# Shaping a minibinder for a Paenibacillus endospore appendage protein

The target is an endospore appendages core domain-containing protein from Paenibacillus, possibly a single domain of it: MPCLCNNRGSFNDDICGTFMITAGNSLTVYAIDTSAPAIPPLPISGSVSVKASGGGHVDVTIRNSVGASIDTFTVPTGSTFTRTYGDIGFVALLNNTSSASGEYGLSLHY

The starting design is a 71-residue minibinder: DELFFEYSKGGLEITSRIRILSSNEVEHELRVSFKGKTVEFTQTIKSDIYSVESIIRQIEKIVEFTVEAIQ

The predicted pose of the binder on its target:
């Protein structure tokens, strides 16, 4: 019989995909539903990975569950950056000056 | 097991295709263009917590944000 002190268990979402954006376009690749009530659909933590494969760099913006920016970083072309956050609500990709393409992944833990 | 949305008006073109792969896994392909600007985007979402219906609602929000941003 498993230990009953933590019956909620560990829950994970995995999201991955590819993107191509032209200059000046922002692409939101992850967004929580902020209209949800207080039932705990809370991401406890999450890892965001972005690979800039073609075109220019990729600017990444991470916002928390209330919409506040908690990080911004730039992935140079040819690189893959991975970062972990404790309260992740939105992830957006952008390049203001050139097109960009690549891959991204999110691992979310509840 | 497939939802398809297509829109073309005023220079805005949207193609969104959602494929339900299983009870907890959904694939999405999106293309949005407006006045020479383009976003092409794929994603696969596998969730231990959300139903397919909830995943589709999340996808619809992502499409809304993308369409708003390109204009």
């Amino acid at each position: 019989m498993p230990c009953l002190c933590n019956n909620r268990g560990s829950f994970n979402d995995d999201i991955c995909g590819t993107f191509m954006i032209t200059a000046g376009n922002s692409l939101t690749v992850y967004a929580i539903d902020t209209s949800a009530p207080a039932i705990p659909p809370l991401p406890i933590s999450g890892s965001v990975s972005v690979k800039a494969s073609g075109g220019g760099h990729v600017d990444v913006t991470i916002r928390n569950s209330v919409g506040a920016s908690i990080d911004t970083f730039t992935v140079p072309t040819g690189s893959t950056f991975t970062r972990t956050y404790g309260d992740i609500g939105f992830v957006a990709l952008l390049n203001n000056t050139s097109s960009a393409s690549g891959e991204y992944g999110l691992s979310l833990h509840y | 097991d497939e939802l398809f949305f297509e829109y073309s008006k005023g220079g805005l073109e949207i193609t969104s295709r959602i494929r339900i792969l299983s009870s907890n896994e959904v694939e999405h392909e999106l293309r949005v263009s407006f006045k020479g600007k383009t976003v092409e985007f794929t994603q696969t979402i596998k969730s231990d917590i959300y139903s397919v219906e909830s995943i589709i609602r999340q996808i619809e929000k992502i499409v809304e944000f993308t369409v708003e941003a390109i204009q």

The binder's fourth strand runs alongside target residues 12 to 22, pairing backbone to backbone. The loop after it reaches the target's Phe11 and Tyr110, and the binder's helix lies across the target's Ser26 to Ala31 and Phe90.

All structures and effects on binding here are computed predictions, not laboratory measurements. Each candidate is compared with the baseline, the best design so far, and its replacements carry forward only if it becomes the new baseline.

## 1. E40Y

Glu40, in the binder's fourth strand, pairs its backbone with the target's Met20 and rests against that residue. Gain, loss or no change from E40Y?

Prediction: No change to speak of, so the starting design remains the baseline.

Tyr40 keeps both interactions. Backbone pairing needs no particular side chain, which probably explains the tolerance.

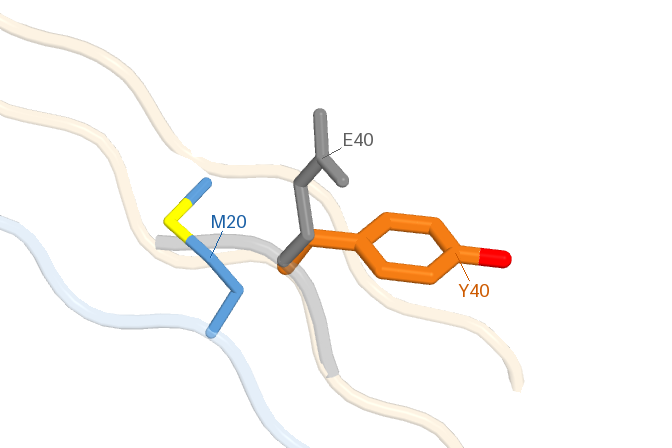
E40Y beside target Met20, with the old side chain gray, the new one orange and the target's residues blue. These views use one predicted model apiece and draw its polar contacts as dashes; the text follows the consensus of the predictions, so the two can differ.

## 2. F41P

The binder's Phe41, next along the strand, sits against the target's Leu27, Val29 and Tyr104. How does F41P affect affinity for the target?

Prediction: Affinity decreases sharply.

Pro41 reaches only Leu27. Proline is too short to cover this hydrophobic patch, and with no backbone NH and a constrained ring, it probably distorts the strand too.

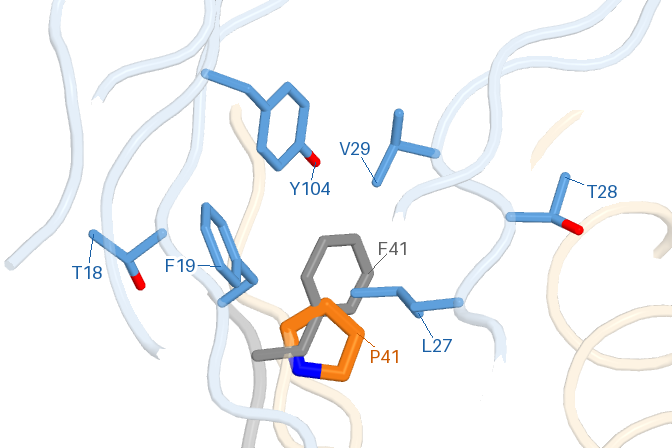
F41P with target Leu27, Val29 and Tyr104.

## 3. Q43I

The binder's Gln43, on the same face of the strand, hydrogen-bonds to the target's Tyr104. In the model, does Q43I tighten or loosen the complex?

Prediction: It loosens the complex greatly.

Ile43 touches the target's Ile15 and Tyr104, but its neighbours suffer: binder Phe41 leaves Tyr104, and binder Thr42 loses its side-chain hydrogen bonds to target Thr18. A branched side chain may fit poorly here and unsettle the strand.

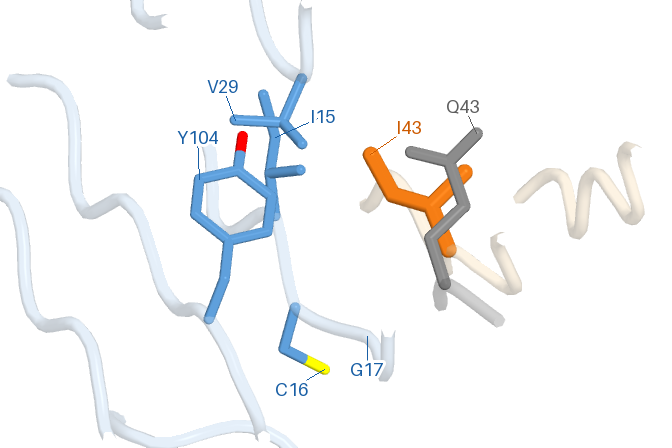
Q43I with target Ile15, Val29 and Tyr104.

## 4. Y50L and F65I

The binder's loop residue Tyr50 hydrogen-bonds to the backbone of target Pro41 and leans on Tyr110. Its helix residue Phe65 covers the target's Thr28, Ala31 and Phe90. Do Y50L and F65I bring a gain, a loss or no change?

Prediction: A gain. Both replacements enter the baseline.

Leu50 settles against target Pro40, while Ile65 retains Thr28 and Phe90. Binder Ile62 and Ile70 now reach target Tyr30 and Asn25 respectively, although Gln43 loses its bond to Tyr104. Smaller hydrophobic side chains may let the helix seat better, but neither replacement can be credited alone.

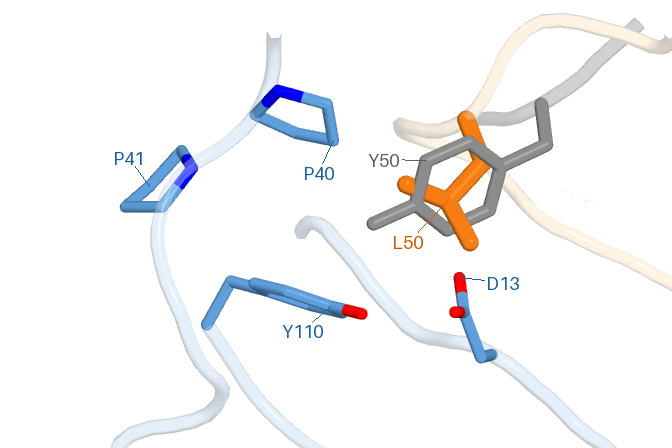
Y50L with target Pro40, Pro41 and Tyr110.

## 5. T66N

Thr66, in the binder's helix, only grazes the target's Leu27 and Thr28. What is the effect of T66N on affinity?

Prediction: Affinity increases, and Asn66 joins the baseline.

Asn66 lies against Thr28 and hydrogen-bonds to its backbone, while binder Ile62 gains contact with target Ala31. The amide apparently reaches a backbone group that threonine cannot, outweighing some lost contact with target Asn25.

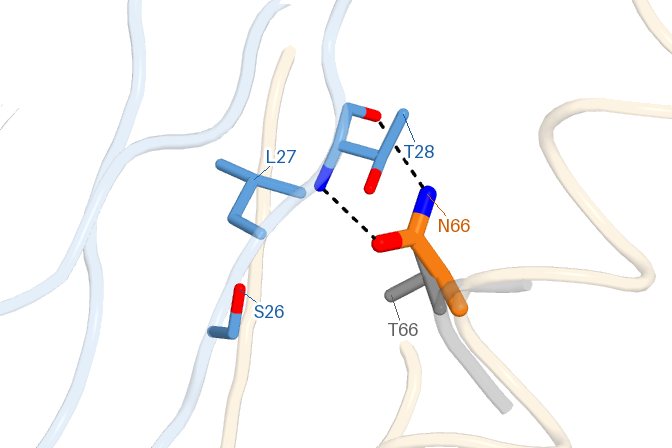
T66N with target Ser26, Leu27 and Thr28.

## 6. I14V and I65R

Ile14, in the binder's second strand, has no lasting contact with the target, while its Ile65 rests on target Thr28. Do I14V and I65R tighten or loosen the modelled complex?

Prediction: They loosen it.

Val14 stays clear of the target, and Arg65 touches Thr28 and Phe90. Binder Thr42 loses hydrogen bonds to target Tyr104 and the Thr18 backbone. A charge may be unwelcome beside Phe90, but shortening residue 14 could also disturb the binder's own fold.

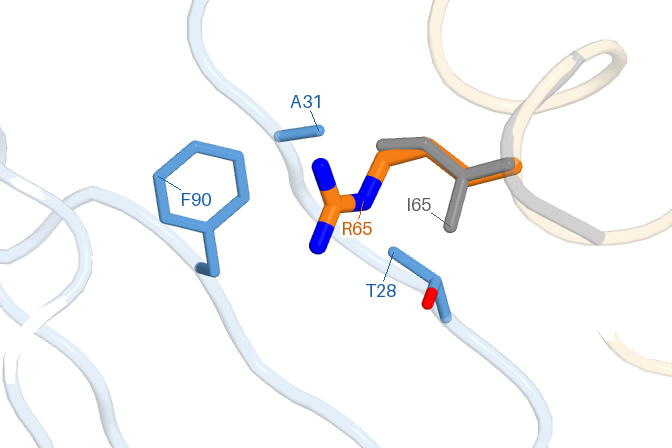
I65R with target Thr28, Ala31 and Phe90.

## 7. V39L and R57S

The binder's strand residue Val39 meets the target's Ile21 and Leu27, and its helix residue Arg57 brushes Asp33, Ser35 and Pro37. Gain, loss or no change from V39L with R57S?

Prediction: Essentially no change, and neither is kept.

Leu39 holds Leu27 but gives up Ile21, while Ser57 hydrogen-bonds to Asp33. Contacts around target Asn25 reshuffle, and these small exchanges may simply cancel.

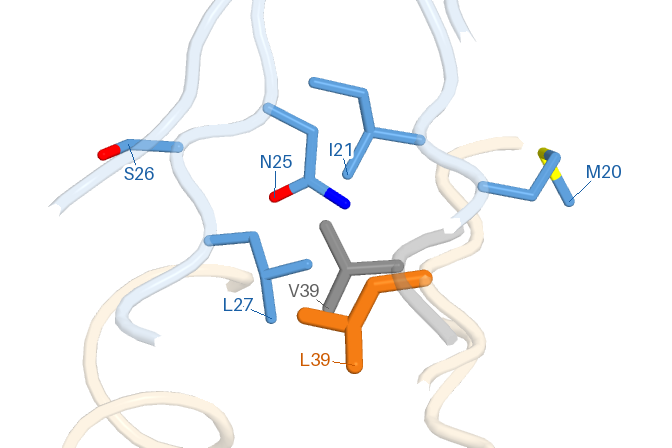
V39L with target Ile21, Asn25 and Leu27.

## 8. I65Q

The binder's Ile65 lies against target Thr28, near Phe90. How does I65Q change affinity?

Prediction: Affinity decreases steeply.

Gln65 still touches Thr28 and nothing shifts elsewhere, so the contacts do not explain the drop. Plausibly an amide is partly buried without a hydrogen-bond partner, in a spot that prefers a nonpolar side chain. The arginine candidate fits that reading.

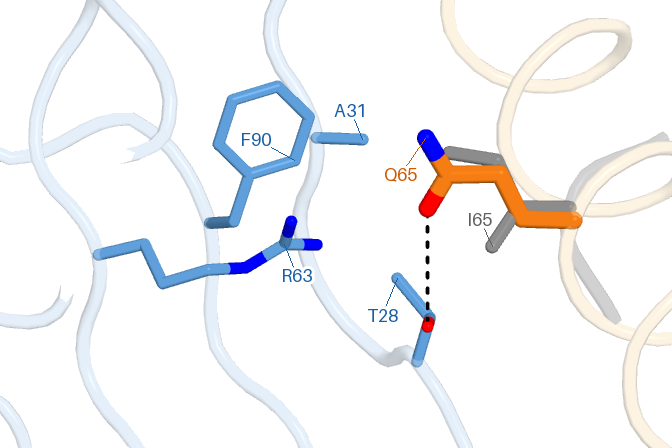
I65Q with target Thr28, Ala31, Arg63 and Phe90.

## 9. F41M and D48T

The binder's Phe41 now contacts target Phe19, Leu27, Val29 and Tyr104. Its loop residue Asp48 touches target Phe11 and Asn12, bonding to the Asn12 backbone through both main chain and side chain. In the model, do F41M and D48T tighten or loosen the complex?

Prediction: They tighten it, and both pass into the baseline.

Met41 touches just Leu27 and Val29, and Thr48 keeps the hydrogen bonds but sheds the packing. The gain is therefore not a matter of added contacts. Flexible methionine may fit more comfortably, or removing a negative charge near target Asp13 and Asp14 may help; the pair cannot distinguish these.

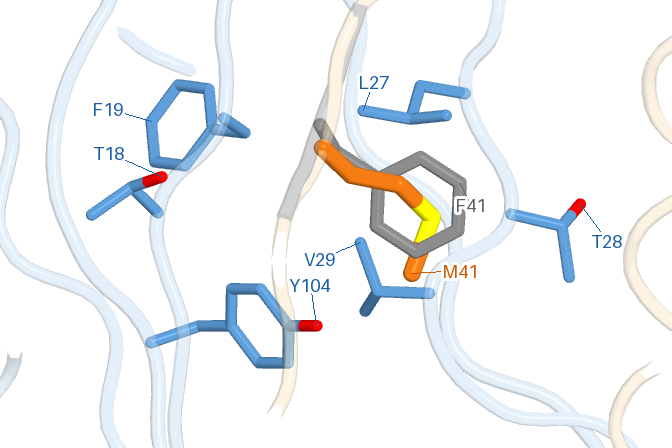
F41M with target Phe19, Leu27, Val29 and Tyr104.

## 10. T48Y and S54R

The binder's Thr48 bonds to the backbone of target Asn12, and its helix residue Ser54 touches target Ile39. Are T48Y and S54R a gain, a loss or no change?

Prediction: No appreciable change, so the baseline stands.

Tyr48 loses the side-chain hydrogen bond but preserves the backbone pairing, and Arg54 still meets Ile39. Both positions seem to have room for larger residues, and the pairing may matter more than the threonine hydroxyl.

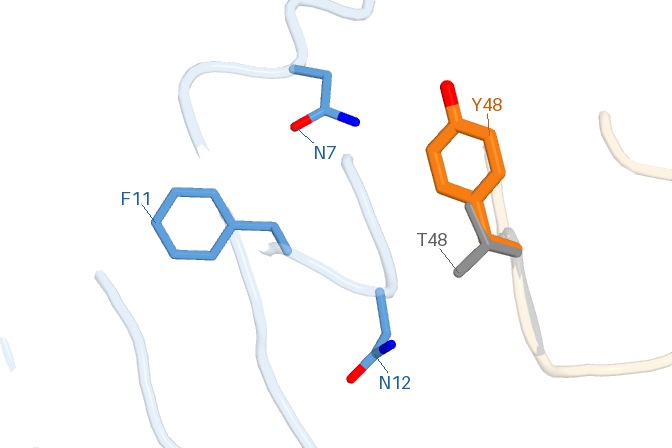
T48Y with target Asn7, Phe11 and Asn12.

## 11. S47E and I49H

At the end of the binder's strand, Ser47 hydrogen-bonds to target Asp13 and Tyr110. Ile49, in the loop, nestles against target Asn12 and Tyr110. What do S47E and I49H do to affinity?

Prediction: Affinity decreases.

His49 takes over hydrogen bonding to Asp13 and Tyr110, but Glu47 presses against Asp13, acid beside acid. Binder Leu50, Arg57 and Gln58 also lose contacts with the target's Ile39–Pro40 loop. Repulsion and a displaced binder loop are both plausible causes.

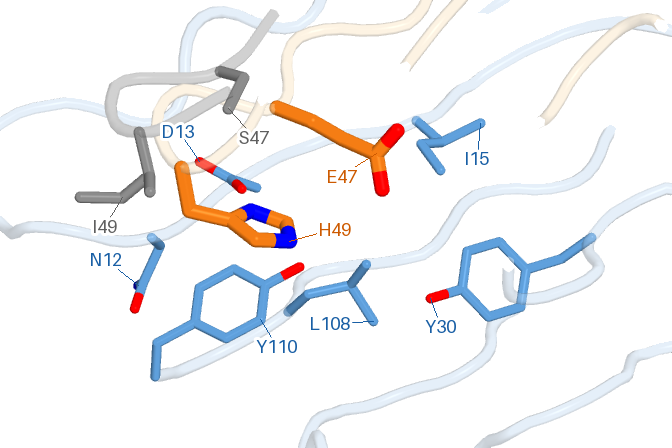
S47E and I49H with target Asn12, Asp13 and Tyr110.

## 12. T48E and I70L

The binder's Thr48 holds the backbone of target Asn12, while Ile70, at the helix's end, just skims target Asn25. Do T48E and I70L tighten or loosen the computed complex?

Prediction: They loosen it.

Glu48 keeps the backbone pairing and adds contacts with target Phe11, Asn12 and Asp13, and Leu70 rests on Asn25. Yet binder Ile49 leaves Asn12, and Leu50 and Arg57 leave the target's Ile39–Pro40 loop. A negative charge near Asp13 may be responsible, though Leu70 cannot be excluded.

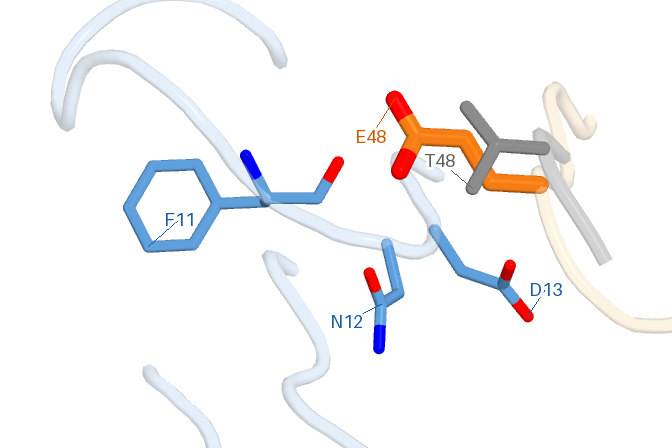
T48E with target Phe11, Asn12 and Asp13.

## 13. T38V and K61N

The binder's strand residue Thr38 touches target Met20 and bonds to Thr22 through its backbone. Lys61, in the helix, has only glancing contact with target Ala31, Ile32 and Asp33. Gain, loss or no change from T38V and K61N?

Prediction: No real change, and neither carries forward.

Val38, shaped much like threonine, keeps the backbone bonds, which suggests the hydroxyl is dispensable. Asn61 bonds to the Ile32 backbone, perhaps offset by binder Gln58 losing contact with target Pro40.

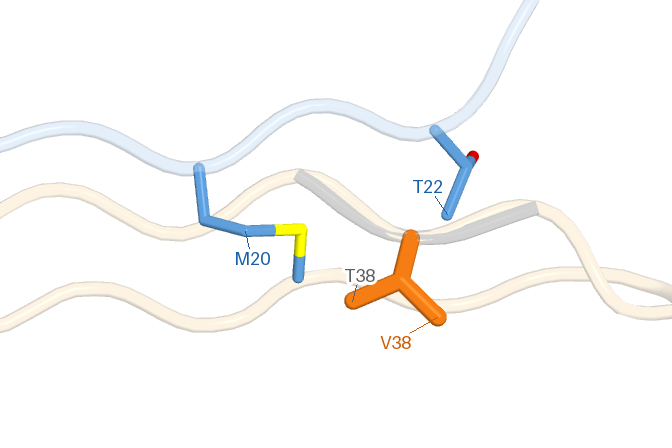
T38V with target Met20 and Thr22.

## 14. M41F and N66T

The binder's Met41 sits on target Leu27 and Val29, and its Asn66 bonds to the backbone of target Thr28. How does restoring the starting residues, with M41F and N66T, affect affinity?

Prediction: Affinity decreases.

Phe41 regains target Tyr104, but binder Thr42 loses its backbone bond to that residue, and Thr66 no longer bonds to Thr28. The result agrees with the predicted benefit of Asn66 alone, without settling whether methionine beats phenylalanine.

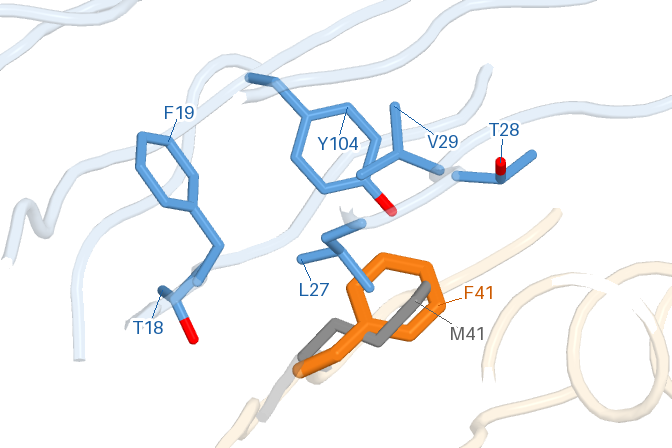
M41F with target Phe19, Leu27, Val29 and Tyr104.

## 15. T42L

Midway along the binder's strand, Thr42 pairs its backbone with target Thr18, bonds through its hydroxyl to that residue's backbone and side chain, and makes a backbone bond to Tyr104. In the model, does T42L tighten or loosen the complex?

Prediction: It loosens the complex drastically.

The binder can no longer be placed reliably, so there are no new contacts to read. Leucine is bulkier, lacks the hydroxyl and favors strands less, any of which could undermine the pairing.

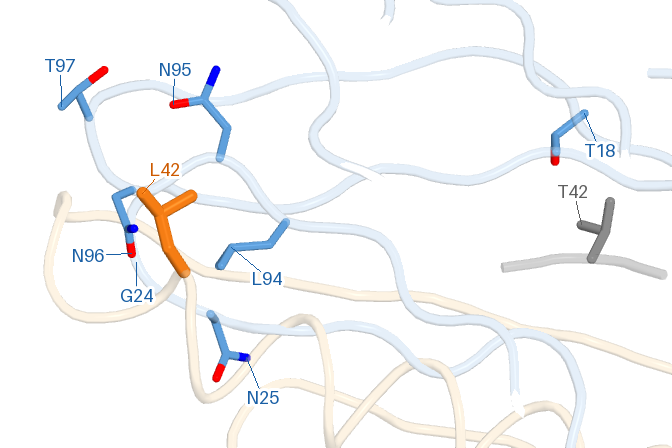
T42L overlaid on the baseline's pose, with target Thr18 among the residues drawn.

## 16. S47P and A69V

The binder's Ser47 hydrogen-bonds to target Asp13 and Tyr110, and its helix residue Ala69 lightly touches target Ser26. Do S47P and A69V give a gain, a loss or no change?

Prediction: A loss.

Val69 remains as peripheral as alanine, while Pro47 makes neither hydrogen bond. Binder Thr48 loses its backbone pairing with target Asn12, and Leu50 leaves target Pro40. Proline, reshaping the entry to the loop, is the likelier cause.

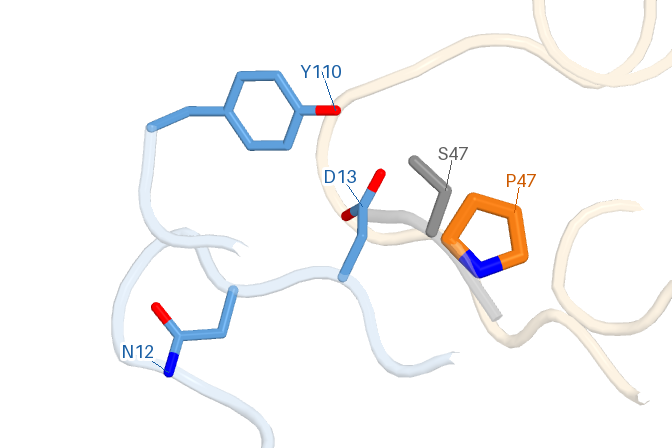
S47P with target Asn12, Asp13 and Tyr110.

## 17. M41P and T48E

The binder's Met41 covers target Leu27 and Val29, and its Thr48 bonds to the backbone of target Asn12. What is the effect of M41P with T48E on affinity?

Prediction: Affinity decreases severely.

No dependable binding arrangement emerges. Proline at 41 was already very costly alone, so a disrupted strand is the leading explanation, with Glu48 possibly adding to it.

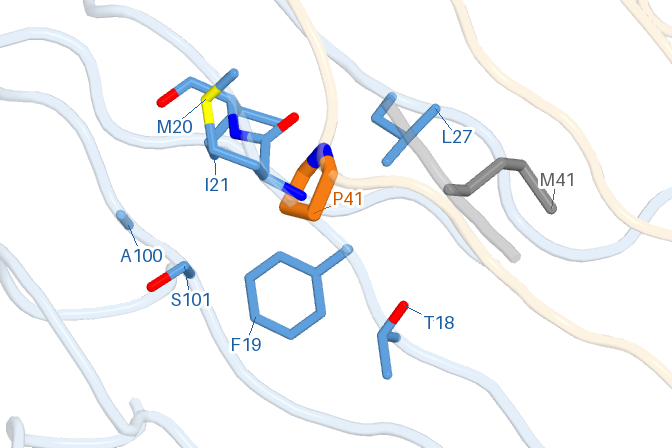
M41P overlaid on the baseline's pose, with target Phe19, Ile21 and Leu27.

## 18. Q58E and I65Q

In the binder's helix, Gln58 bonds to the backbone of target Ala31 and touches Pro40, while Ile65 meets target Thr28 and Phe90. Do Q58E and I65Q tighten or loosen the modelled complex?

Prediction: They loosen it.

Glu58 retains Pro40 but loses the hydrogen bond and puts a negative charge near target Asp13. Gln65 keeps only Thr28. Both look unfavorable, but I65Q alone was costly in an earlier baseline, so the share due to Glu58 is uncertain.

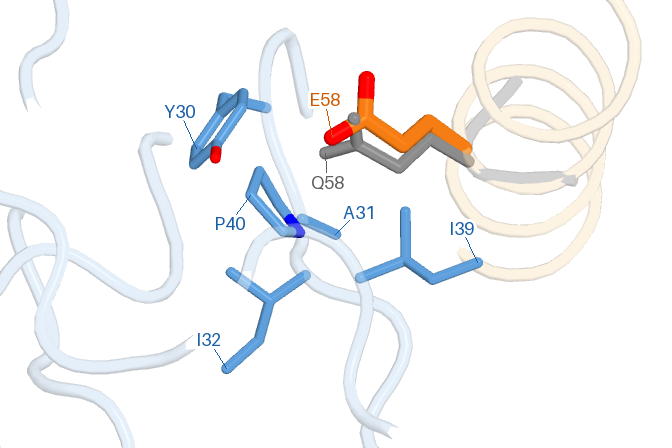
Q58E with target Tyr30, Ala31, Ile39 and Pro40.

## 19. E40N and N66G

The binder's Glu40 pairs with and rests against target Met20, and its Asn66 bonds to the backbone of target Thr28. Gain, loss or no change from E40N and N66G?

Prediction: A large loss.

Asn40 preserves the Met20 contacts. Gly66 has no stable contact, and binder Gln58 and Arg57 lose their holds on target Ala31 and Ile39 respectively. Glycine removes an anchor and tends to destabilize helices, making it the stronger suspect, although Asn40 is untested alone.

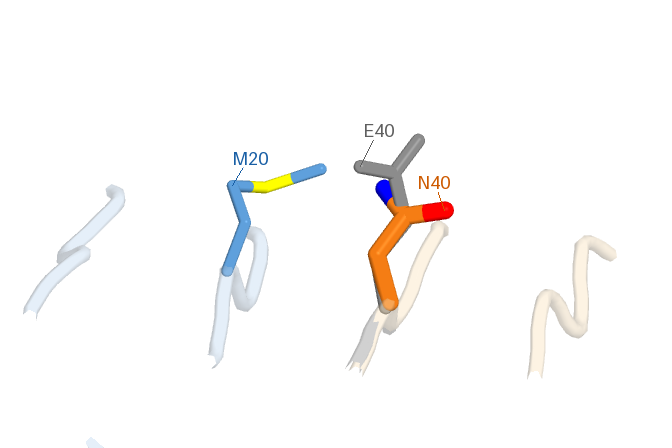
E40N with target Met20.

## What this target wants from a binder

The best design is candidate 9, carrying F41M, D48T, Y50L, F65I and T66N: DELFFEYSKGGLEITSRIRILSSNEVEHELRVSFKGKTVEMTQTIKSTILSVESIIRQIEKIVEINVEAIQ

It is predicted to bind far better than the starting design, with a confidently modelled interface.

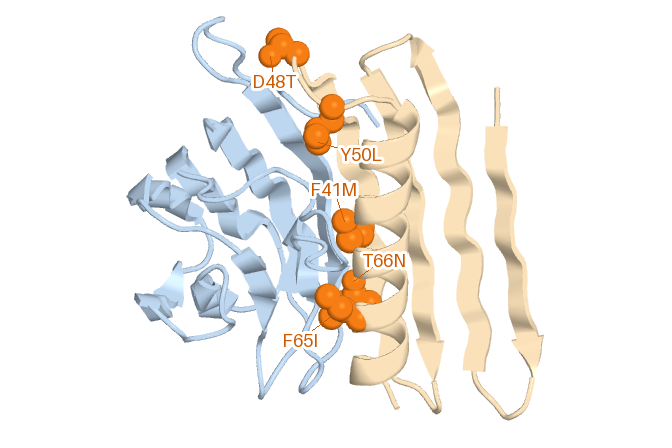
The final complex, with the target pale blue, the binder pale orange and side chains that differ from the start as orange spheres.

The predictions favor an unbroken binder strand, with positions 38, 40, 42, 44, 46 and 48 pairing along the target's edge from Thr22 to Asn12. Positions 38, 40 and 48 accept some variety, whereas Thr42 is best kept for its hydrogen bonds to target Thr18. Binder positions 39 and 41 suit hydrophobic side chains facing target Leu27, with Ile21 and Val29 alongside, and position 43 fares better as glutamine than isoleucine.

Around the binder's loop, the favored arrangement has Ser47 bonding to target Asp13 and Tyr110, an uncharged residue at 48, Ile49 against Tyr110, and Leu50 against the target's Ile39 and Pro40. On the helix, it has nonpolar Ile62 against target Tyr30 and Ala31, nonpolar Ile65 against Thr28 and Phe90, and amides at 58 and 66 bonding to the target's backbone. Asn66 is the only improvement isolated by a single replacement.

The predictions argue against proline at binder position 41, leucine at 42 and glutamine at 65. With less certainty, because these come in pairs, they also disfavor proline at 47, arginine at 65, glycine at 66, and glutamate at 47, 48 or 58, near the target's Asp13.